# Fitting a helical minibinder to a sigma-24 subunit

How does a small helical protein cover a greasy surface while satisfying the charges and backbone groups along its rim? That was the problem posed by the ECF-subfamily RNA polymerase sigma-24 subunit from Kangiella. Everything here, structures and outcomes alike, was predicted, with no binding measurements behind it.

Our target: MSFHQNCPKKVINKAQQGDKFALTQIYDLYKGPIFHLAFQMLRDEHRANDVLQTVMLKVINSIKDLSNIKTFNGWIKRITYNTVIDIIRANKKLVDISHESEFEYSEDDILGSLNSPSWDLEQFLSILNERERLVVWLYAVEGLSHSEVAETIAISEQNSRIIFSRAMKSLKSLAQDPRYSGQQVGEPHE

The starting binder, 64 residues long: MSEEVRRLRAEIREALREVESLPESPGRYRVHRRLIVLAIRFEIFPESARPELDELRAEIRRYR

Predicted complex (target, then binder):
């Protein structure tokens, strides 16, 4: 989820002064985008909620240090990305069972994906590891250059390109799987 | 095809920024998710993106 919310400068300024209403307004504006980004990357509701809470604590503690409030959306996005990255690094053993065991595709999930644009993405992204999902999201959805992706997640620009290329190859192979064509199979609709 | 691909990518990214600047609503959420799917599918299959992009941009205008 991109962070292009129109948070008024007045709200940001009041939040820098510790105003509780201003901080609540920021929470209400950004809780959705923060949660959605975290969930798309982690595919775990509890960890995504942990990201949201951690990000908001960091915002509360650090917003007075933000020297250029025009960069607020970029600033809160960077806190979110860094928090997600920290969680991925901290939970690498726990991820082995639920996320790196390759998601099982049920017939309902696959059929829903083929018939729903939003479900197509989530099914395809499920075959990517967490780092691949993060690179794909930052580049394709957030519109960062590979240089900007690399800076954001502390990898080389070349590694960002390699990870992205690998992810796209995997997604293309899955999308070209005859099972995803959907229209070639003479199923019960006979 | 190379120049059309770069133009189309820029247009998709612009549409994403536009929809993200709108107030939250169920309609905005649905269009936004479709644009996200399009943005990623475009990187896999760029040649089929134009009709869906045009549809979504028209829907964004209606949402305002």
């Amino acid at each position: 989820m991109s962070f292009h919310q129109n948070c008024p400068k007045k709200v940001i300024n009041k939040a820098q002064q510790g105003d509780k209403f201003a901080l609540t307004q920021i929470y209400d504006l950004y809780k959705g985008p923060i949660f959605h980004l975290a969930f798309q990357m982690l595919r775990d509701e509890h960890r995504a909620n942990d990201v949201l809470q951690t990000v908001m604590l960091k915002v509360i503690n650090s917003i007075k240090d933000l020297s250029n409030i025009k960069t607020f959306n970029g600033w809160i996005k960077r806190i979110t990305y860094n928090t997600v990255i920290d969680i991925i690094r901290a939970n690498k053993k726990l991820v082995d069972i639920s996320h790196e065991s390759e998601f099982e595709y049920s017939e309902d999930d696959i059929l829903g994906s083929l018939n729903s644009p939003s479900w197509d993405l989530e099914q395809f992204l499920s075959i990517l590891n967490e780092r691949e999902r993060l690179v794909v999201w930052l580049y394709a959805v957030e519109g960062l250059s590979h240089s900007e992706v690399a800076e954001t997640i502390a990898i080389s620009e070349q590694n960002s390109r390699i990870i992205f290329s690998r992810a796209m190859k995997s997604l293309k192979s899955l999308a070209q799987d005859p099972r995803y064509s959907g229209q070639q199979v003479g199923e019960p609709h006979e | 095809m190379s120049e059309e691909v770069r133009r189309l990518r820029a247009e998709i990214r612009e549409a994403l920024r536009e929809v993200e600047s709108l107030p939250e609503s169920p309609g905005r959420y649905r269009v936004h998710r479709r644009l996200i799917v399009l943005a990623i599918r475009f990187e896999i299959f760029p040649e089929s993106a134009r009709p869906e992009l045009d549809e979504l941009r028209a829907e964004i205008r209606r949402y305002r």

The binder's second helix laid Ile36, Val37, Ile40 and Ile44 along a hydrophobic stretch of the target that included Leu121, Trp137, Val141 and Leu171. Each step made replacements in the best design so far, initially this one, and only improvements were carried forward.

## 1. H32Y/R34W/A39Y/F45W

H32Y/R34W/A39Y/F45W was far inferior by the score. The binder's Phe45, in the loop after helix 2, had rested on target Lys172, Ala175 and Gln176, while the other positions had made little contact. So much aromatic bulk may have been hard to accommodate, but no reliable pose emerged to show where.

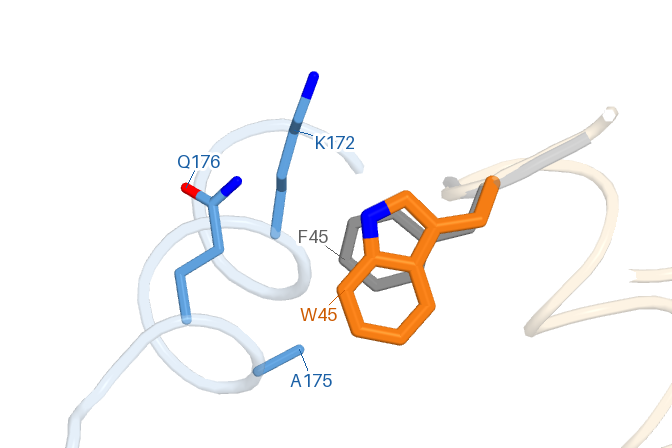
F45W, overlaid on the earlier pose, near target Lys172, Ala175 and Gln176, with the old side chain gray, the new one orange and the target blue. The close-ups each come from a single predicted structure, whose polar contacts are dashed; the text goes by what most predictions agree on, which may be fewer bonds.

## 2. Y29Q/I36G

Y29Q/I36G was predicted to weaken binding. Binder position 29 had no lasting contact either way. Ile36, however, had packed against target Leu121, Trp137 and Val141, and glycine only grazed Val141. Lost packing, together with glycine's poor helix propensity, was the likely cost.

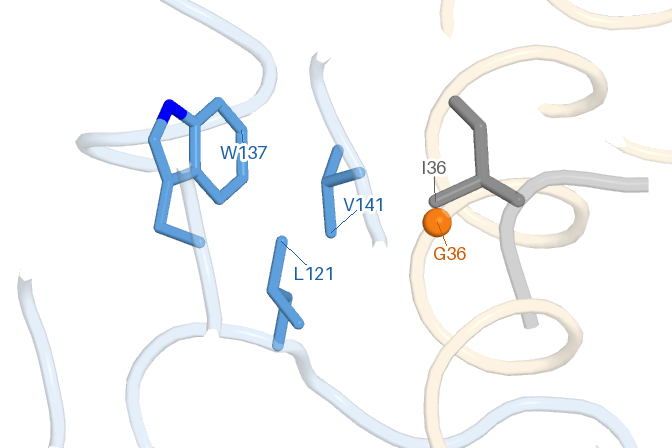
I36G beside target Leu121, Trp137 and Val141.

## 3. Y29V/R33H/E43G/F45L

With Y29V/R33H/E43G/F45L, the modelled interaction got weaker. The binder shifted, and its His33 leaned on target Leu121 where arginine had paired with Glu122. Gly43 gave up target Phe164, Leu45 lost the phenylalanine's contacts, and Val29 stayed clear. A new hydrogen bond from binder Arg28 to target Ser2 apparently could not compensate.

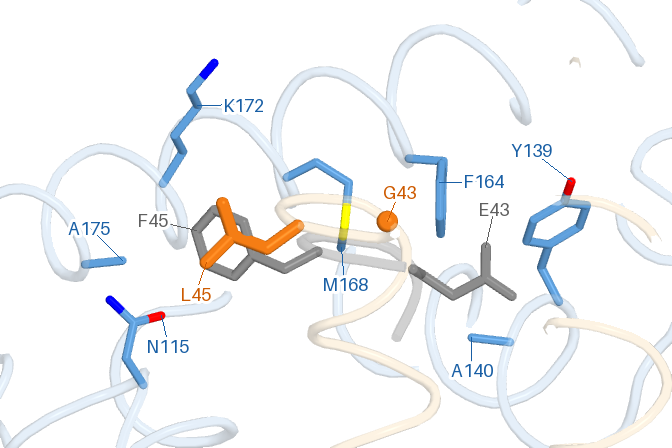
F45L and E43G near target Phe164, Met168, Lys172 and Ala175.

## 4. I36A/E43N

I36A/E43N left the score essentially unchanged and was not kept. The binder's Ala36 lost target Leu121 but still reached Trp137 and Val141, suggesting that a methyl group could suffice there. Near the helix's end, neutral Asn43 kept target Phe164 and added Met168.

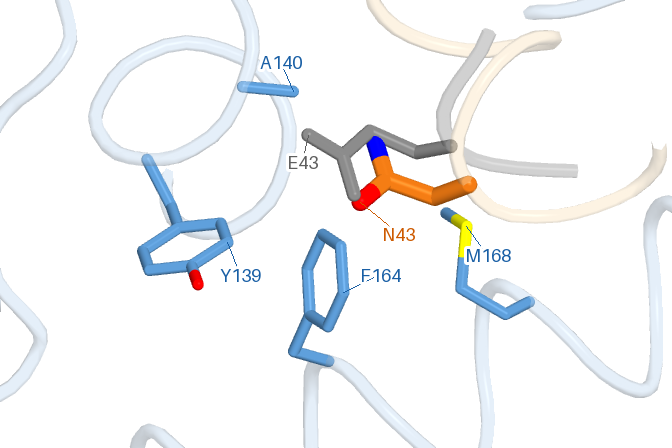
E43N beside target Phe164 and Met168.

## 5. R9F/Y29F

R9F/Y29F was predicted to weaken binding greatly, and gave no dependable pose. The binder's Arg9, in helix 1, had only brushed target Tyr139, and Tyr29 had held no stable contact. Those contacts did not explain so large a drop.

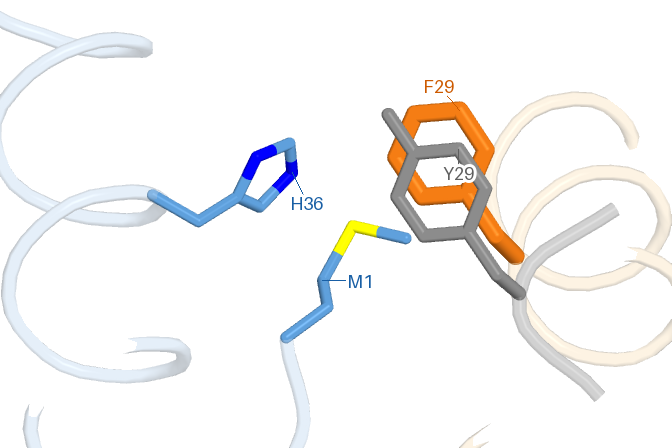
Y29F with target Met1 and His36.

## 6. Y29Q/I36A/E43Q/I44L

Y29Q/I36A/E43Q/I44L was superior by the score and became the best design so far. In a shifted pose, the binder's Ala36 kept all of isoleucine's partners, and Gln29 grazed target Met1. Gln43 spread from target Phe164 onto Ala140 and Met168, while Leu44 added Met168 to Leu171 and Lys172.

Elsewhere, binder Arg28 hydrogen-bonded to target Ser2, although Arg13 let go of target Tyr139 and Phe45 of target Lys172. An uncharged amide and a differently branched hydrocarbon plausibly suited the nonpolar surface around Met168, but no single replacement could claim the gain.

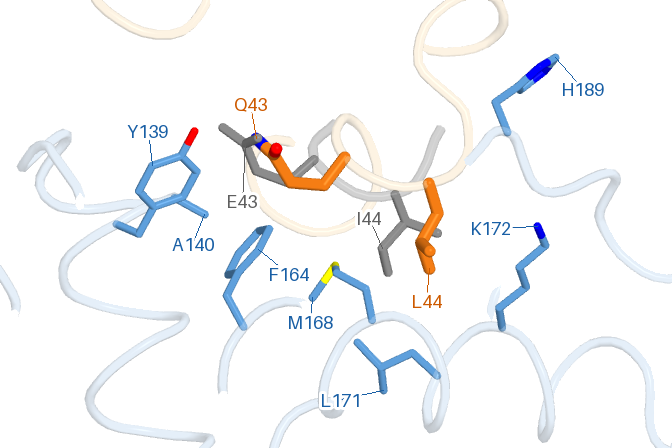
I44L and E43Q against target Ala140, Phe164, Met168, Leu171 and Lys172.

## 7. R13W/S21A

The modelled interaction weakened with R13W/S21A. In helix 1, the binder's Arg13 had hydrogen-bonded to the backbone of target Val141 and Glu142. Tryptophan bonded to Ala140 instead and lay against Gly143, while binder position 21 still just skimmed target His4. Arginine, flexible and rich in donors, probably served these backbone carbonyls better than an indole.

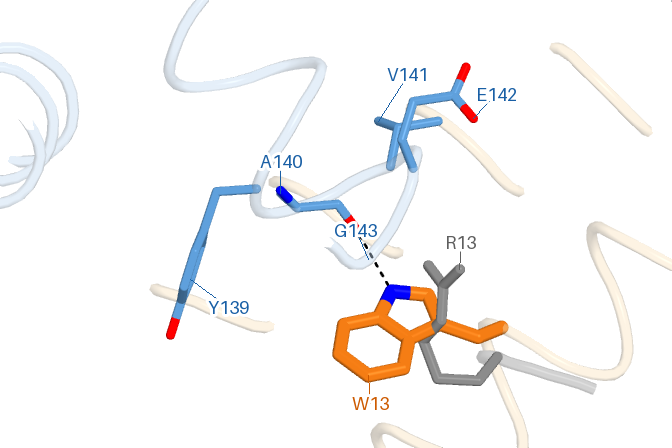
R13W beside target Ala140, Val141, Glu142 and Gly143.

## 8. L16A/E24F/R28S/I40L

L16A/E24F/R28S/I40L proved far inferior by the score, and the binder moved. Its Ala16 no longer reached target Val141. Phe24 and Ser28 abandoned the hydrogen bonds to target Ser2, the phenylalanine settling on Gly32. Leu40 kept target Phe124 but exchanged Val136 and Val141 for Met168 and Leu171. Both the hydrophobic center and the polar rim had been disturbed, so either could have contributed.

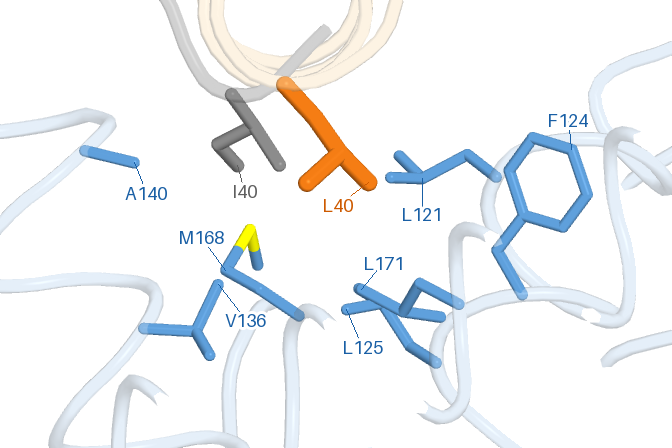
I40L among target Phe124, Val136, Met168 and Leu171.

## 9. L16I/E24A

L16I/E24A was expected to weaken binding. The binder's Ile16 made only glancing contact with target Val141. In the loop after helix 1, Glu24 had lain against target Met1 and hydrogen-bonded to the backbone of Ser2; alanine did neither, and binder Arg28 also slipped off Ser2. The grip on the target's N-terminus seemed to matter.

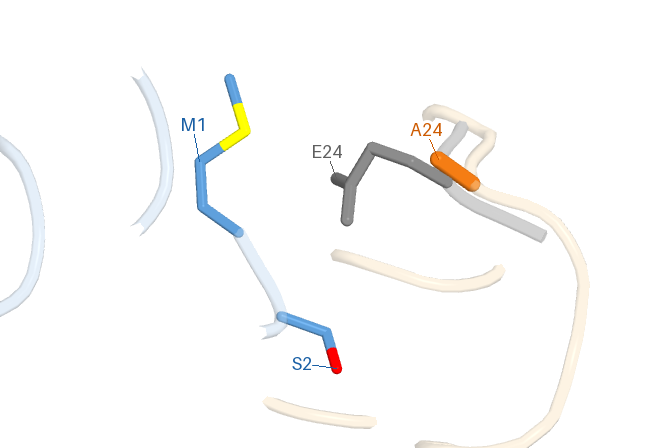
E24A near target Met1 and Ser2.

## 10. R33L/Q43H/L44M/P46I

R33L/Q43H/L44M/P46I made the modelled interaction much weaker, with no trustworthy pose. The binder's Gln43 and Leu44 had shared the surface around target Met168, whereas Arg33 had been peripheral and Pro46 out of contact. Reshaping that pair, or freeing the loop from proline's constraint, might have been responsible.

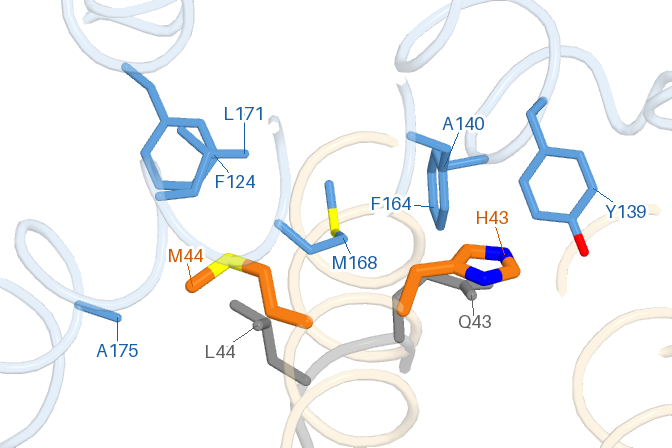
L44M and Q43H near target Phe164, Met168 and Leu171.

## 11. E20K/E24P/A39P/E52L

By the score, E20K/E24P/A39P/E52L was greatly inferior, and its placement was uncertain. Binder position 20 turned positive near target Lys77, and position 24 lost the carboxylate that had faced the target's N-terminus. Pro39 probably disrupted helix 2, since proline lacks a backbone hydrogen to donate. Binder Glu52, in helix 3, had been outside the interface.

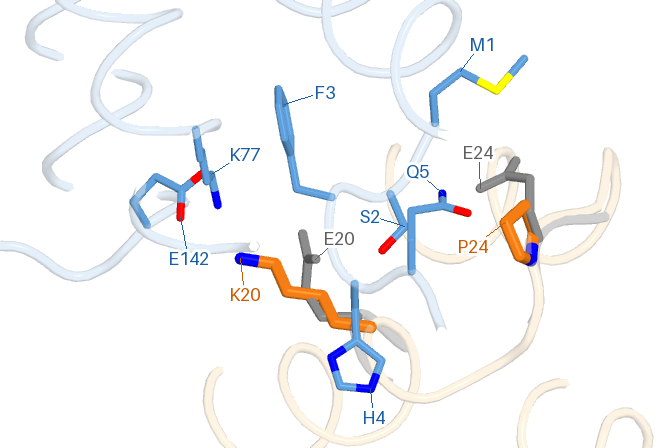
E20K and E24P, overlaid on the earlier pose, near target Met1, Ser2 and Lys77.

## 12. L16Y/S21A/R34Q/R41N

L16Y/S21A/R34Q/R41N was predicted to weaken binding sharply. The binder's Tyr16 left target Val141 for Ala140, Glu142 and Gly143, hydrogen-bonding to the Ala140 backbone. Asn41 traded packing on target Phe124 for a hydrogen bond to Trp119, while Ala21 and Gln34 made no lasting contact.

As the pose shifted, binder Ala36 came off target Trp137 and Val37 off target Leu121. New polar contacts, even a salt bridge from binder Arg13 to target Glu148, seemed a poor exchange for that packing.

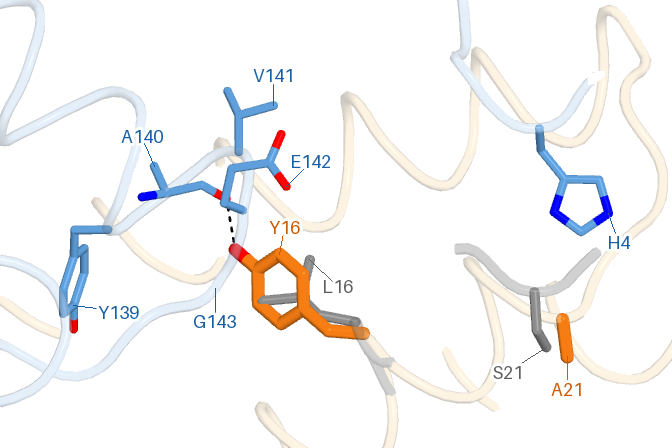
L16Y and S21A near target His4, Ala140, Val141 and Gly143, with the old binder overlaid on the new pose.

## 13. R13E/A39M/Q43H/L44I

R13E/A39M/Q43H/L44I was far inferior by the score and yielded no credible pose. Glutamate at binder position 13 could not donate arginine's hydrogen bonds to the target backbone. Met39 added bulk near target Ala140, and His43 and Ile44 altered the pair covering target Met168. Their individual effects could not be separated.

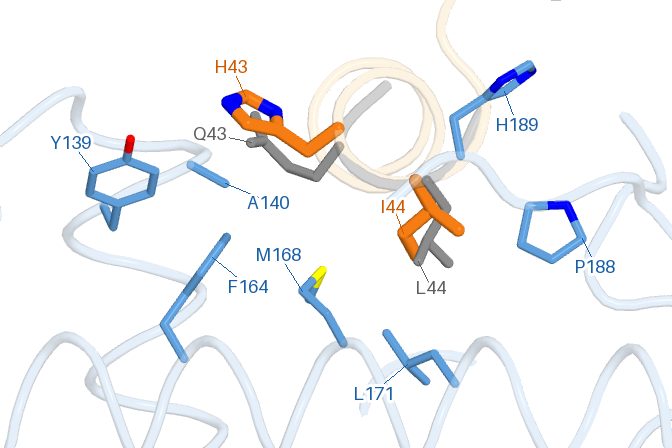
L44I and Q43H, overlaid on the earlier pose, near target Phe164, Met168 and Leu171.

## 14. R13W/L16I/E24P/Q43E

With R13W/L16I/E24P/Q43E, predicted binding weakened. The binder shifted, its Trp13 again bonding to the backbone of target Ala140 while Ile16 held target Val141. Glu43 retained only target Phe164. Pro24 and Arg28 both lost their hydrogen bonds to target Ser2, so the loosened rim offered one explanation.

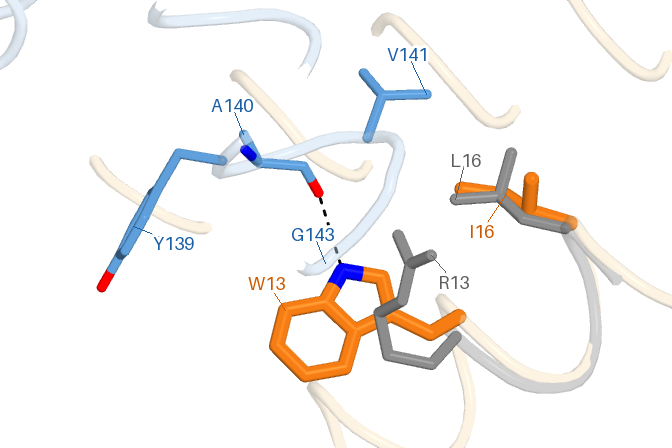
R13W and L16I near target Ala140, Val141 and Gly143, with the old binder overlaid on the new pose.

## 15. R30D/V37A

R30D/V37A was predicted to strengthen binding and became the best design so far. The binder's Val37 had touched only target Leu121, yet the smaller alanine reached Asp120 and Phe124 as well, and binder Arg41 gained a hydrogen bond to the backbone of target Trp119. Trimming the side chain probably let helix 2 settle closer. Binder position 30 made no steady contact, although its charge reversal could also have helped.

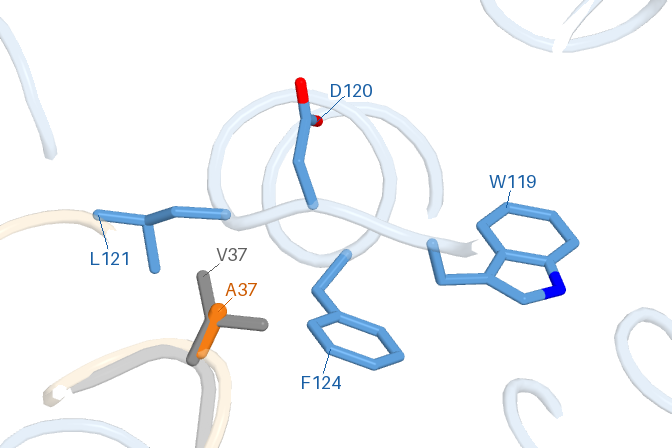
V37A beside target Trp119, Asp120, Leu121 and Phe124.

## 16. R33L/I40V

The modelled interaction became far weaker with R33L/I40V. The binder's Ile40 had bridged target Phe124, Val136 and Val141; valine, one carbon shorter, kept only Val136. Leu33 merely brushed target Leu121, where arginine had packed, and binder Arg41 lost its bond to target Trp119. Underfilling the hydrophobic center was a plausible cause, though the two replacements were not tested apart.

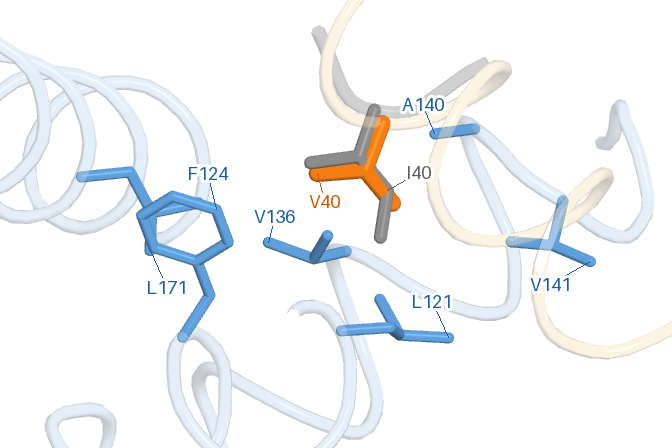
I40V among target Phe124, Val136 and Val141.

## 17. L16I/Q43E

L16I/Q43E scored about level with the best design so far and was set aside. The binder's Ile16 still covered target Val141, while Glu43 kept target Phe164 but lost Ala140 and Met168. New packing, by binder Ala39 on target Ala140 and Leu44 on target Phe124, may have offset the losses. This tolerance hinted that the drops in steps 9 and 14 owed more to their other replacements.

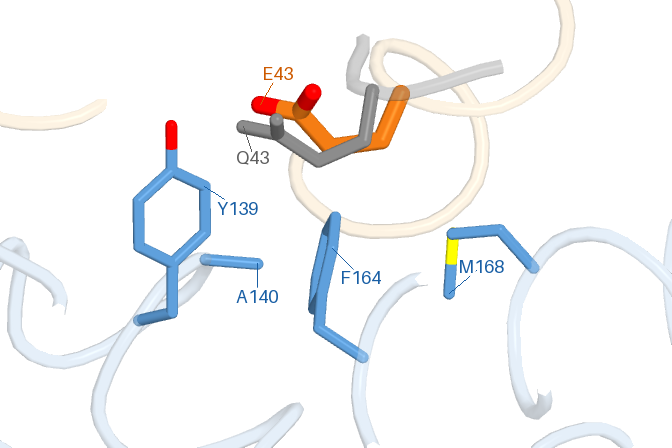
Q43E near target Ala140, Phe164 and Met168.

## 18. E20H/Q43V

E20H/Q43V was predicted to weaken binding greatly. Although close to the like charge of target Glu142, the binder's Glu20 had formed a salt bridge with target Lys77 and a backbone hydrogen bond to Ser2. Histidine lost both. Val43 still packed on target Phe164 and Met168, making the lost salt bridge the likelier cause, though valine also sits less comfortably in a helix.

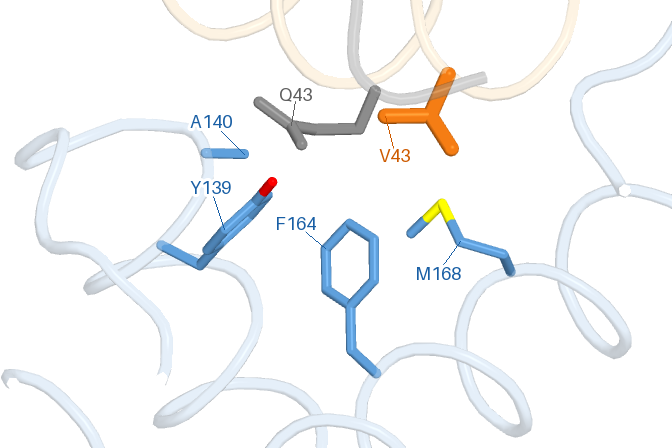
Q43V near target Ala140, Phe164 and Met168.

## What this target asked of a binder

The best design overall came from step 15 and carried Y29Q/R30D/I36A/V37A/E43Q/I44L. It was far superior to the start by the score, with a confidently predicted interface.

Its sequence: MSEEVRRLRAEIREALREVESLPESPGRQDVHRRLAALAIRFQLFPESARPELDELRAEIRRYR

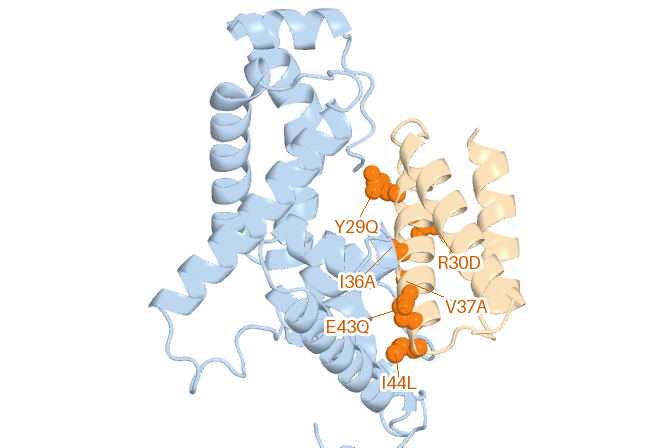
The final complex, with the target pale blue, the binder pale orange and the side chains that differ from the start as orange spheres.

The predictions favored a close-fitting second helix. Alanines at binder positions 36 and 37 lay against target Leu121 and its neighbors, while isoleucine at 40 spanned target Phe124, Val136 and Val141. Leucine at 44 covered target Met168 and Leu171, and glutamine at 43 lay on target Phe164, though that position tolerated some other polar residues. Binder position 16 suited leucine or isoleucine against target Val141.

Around the rim, the predictions favored specific polar partners: binder Arg13 and Arg41 for the target's backbone, Glu20 for target Lys77, and Glu24 and Arg28 for the target's N-terminus. Mostly on the evidence of combined replacements, they argued against glycine or proline within helix 2, a shorter side chain at 40, added aromatic bulk, and the removal of those polar anchors.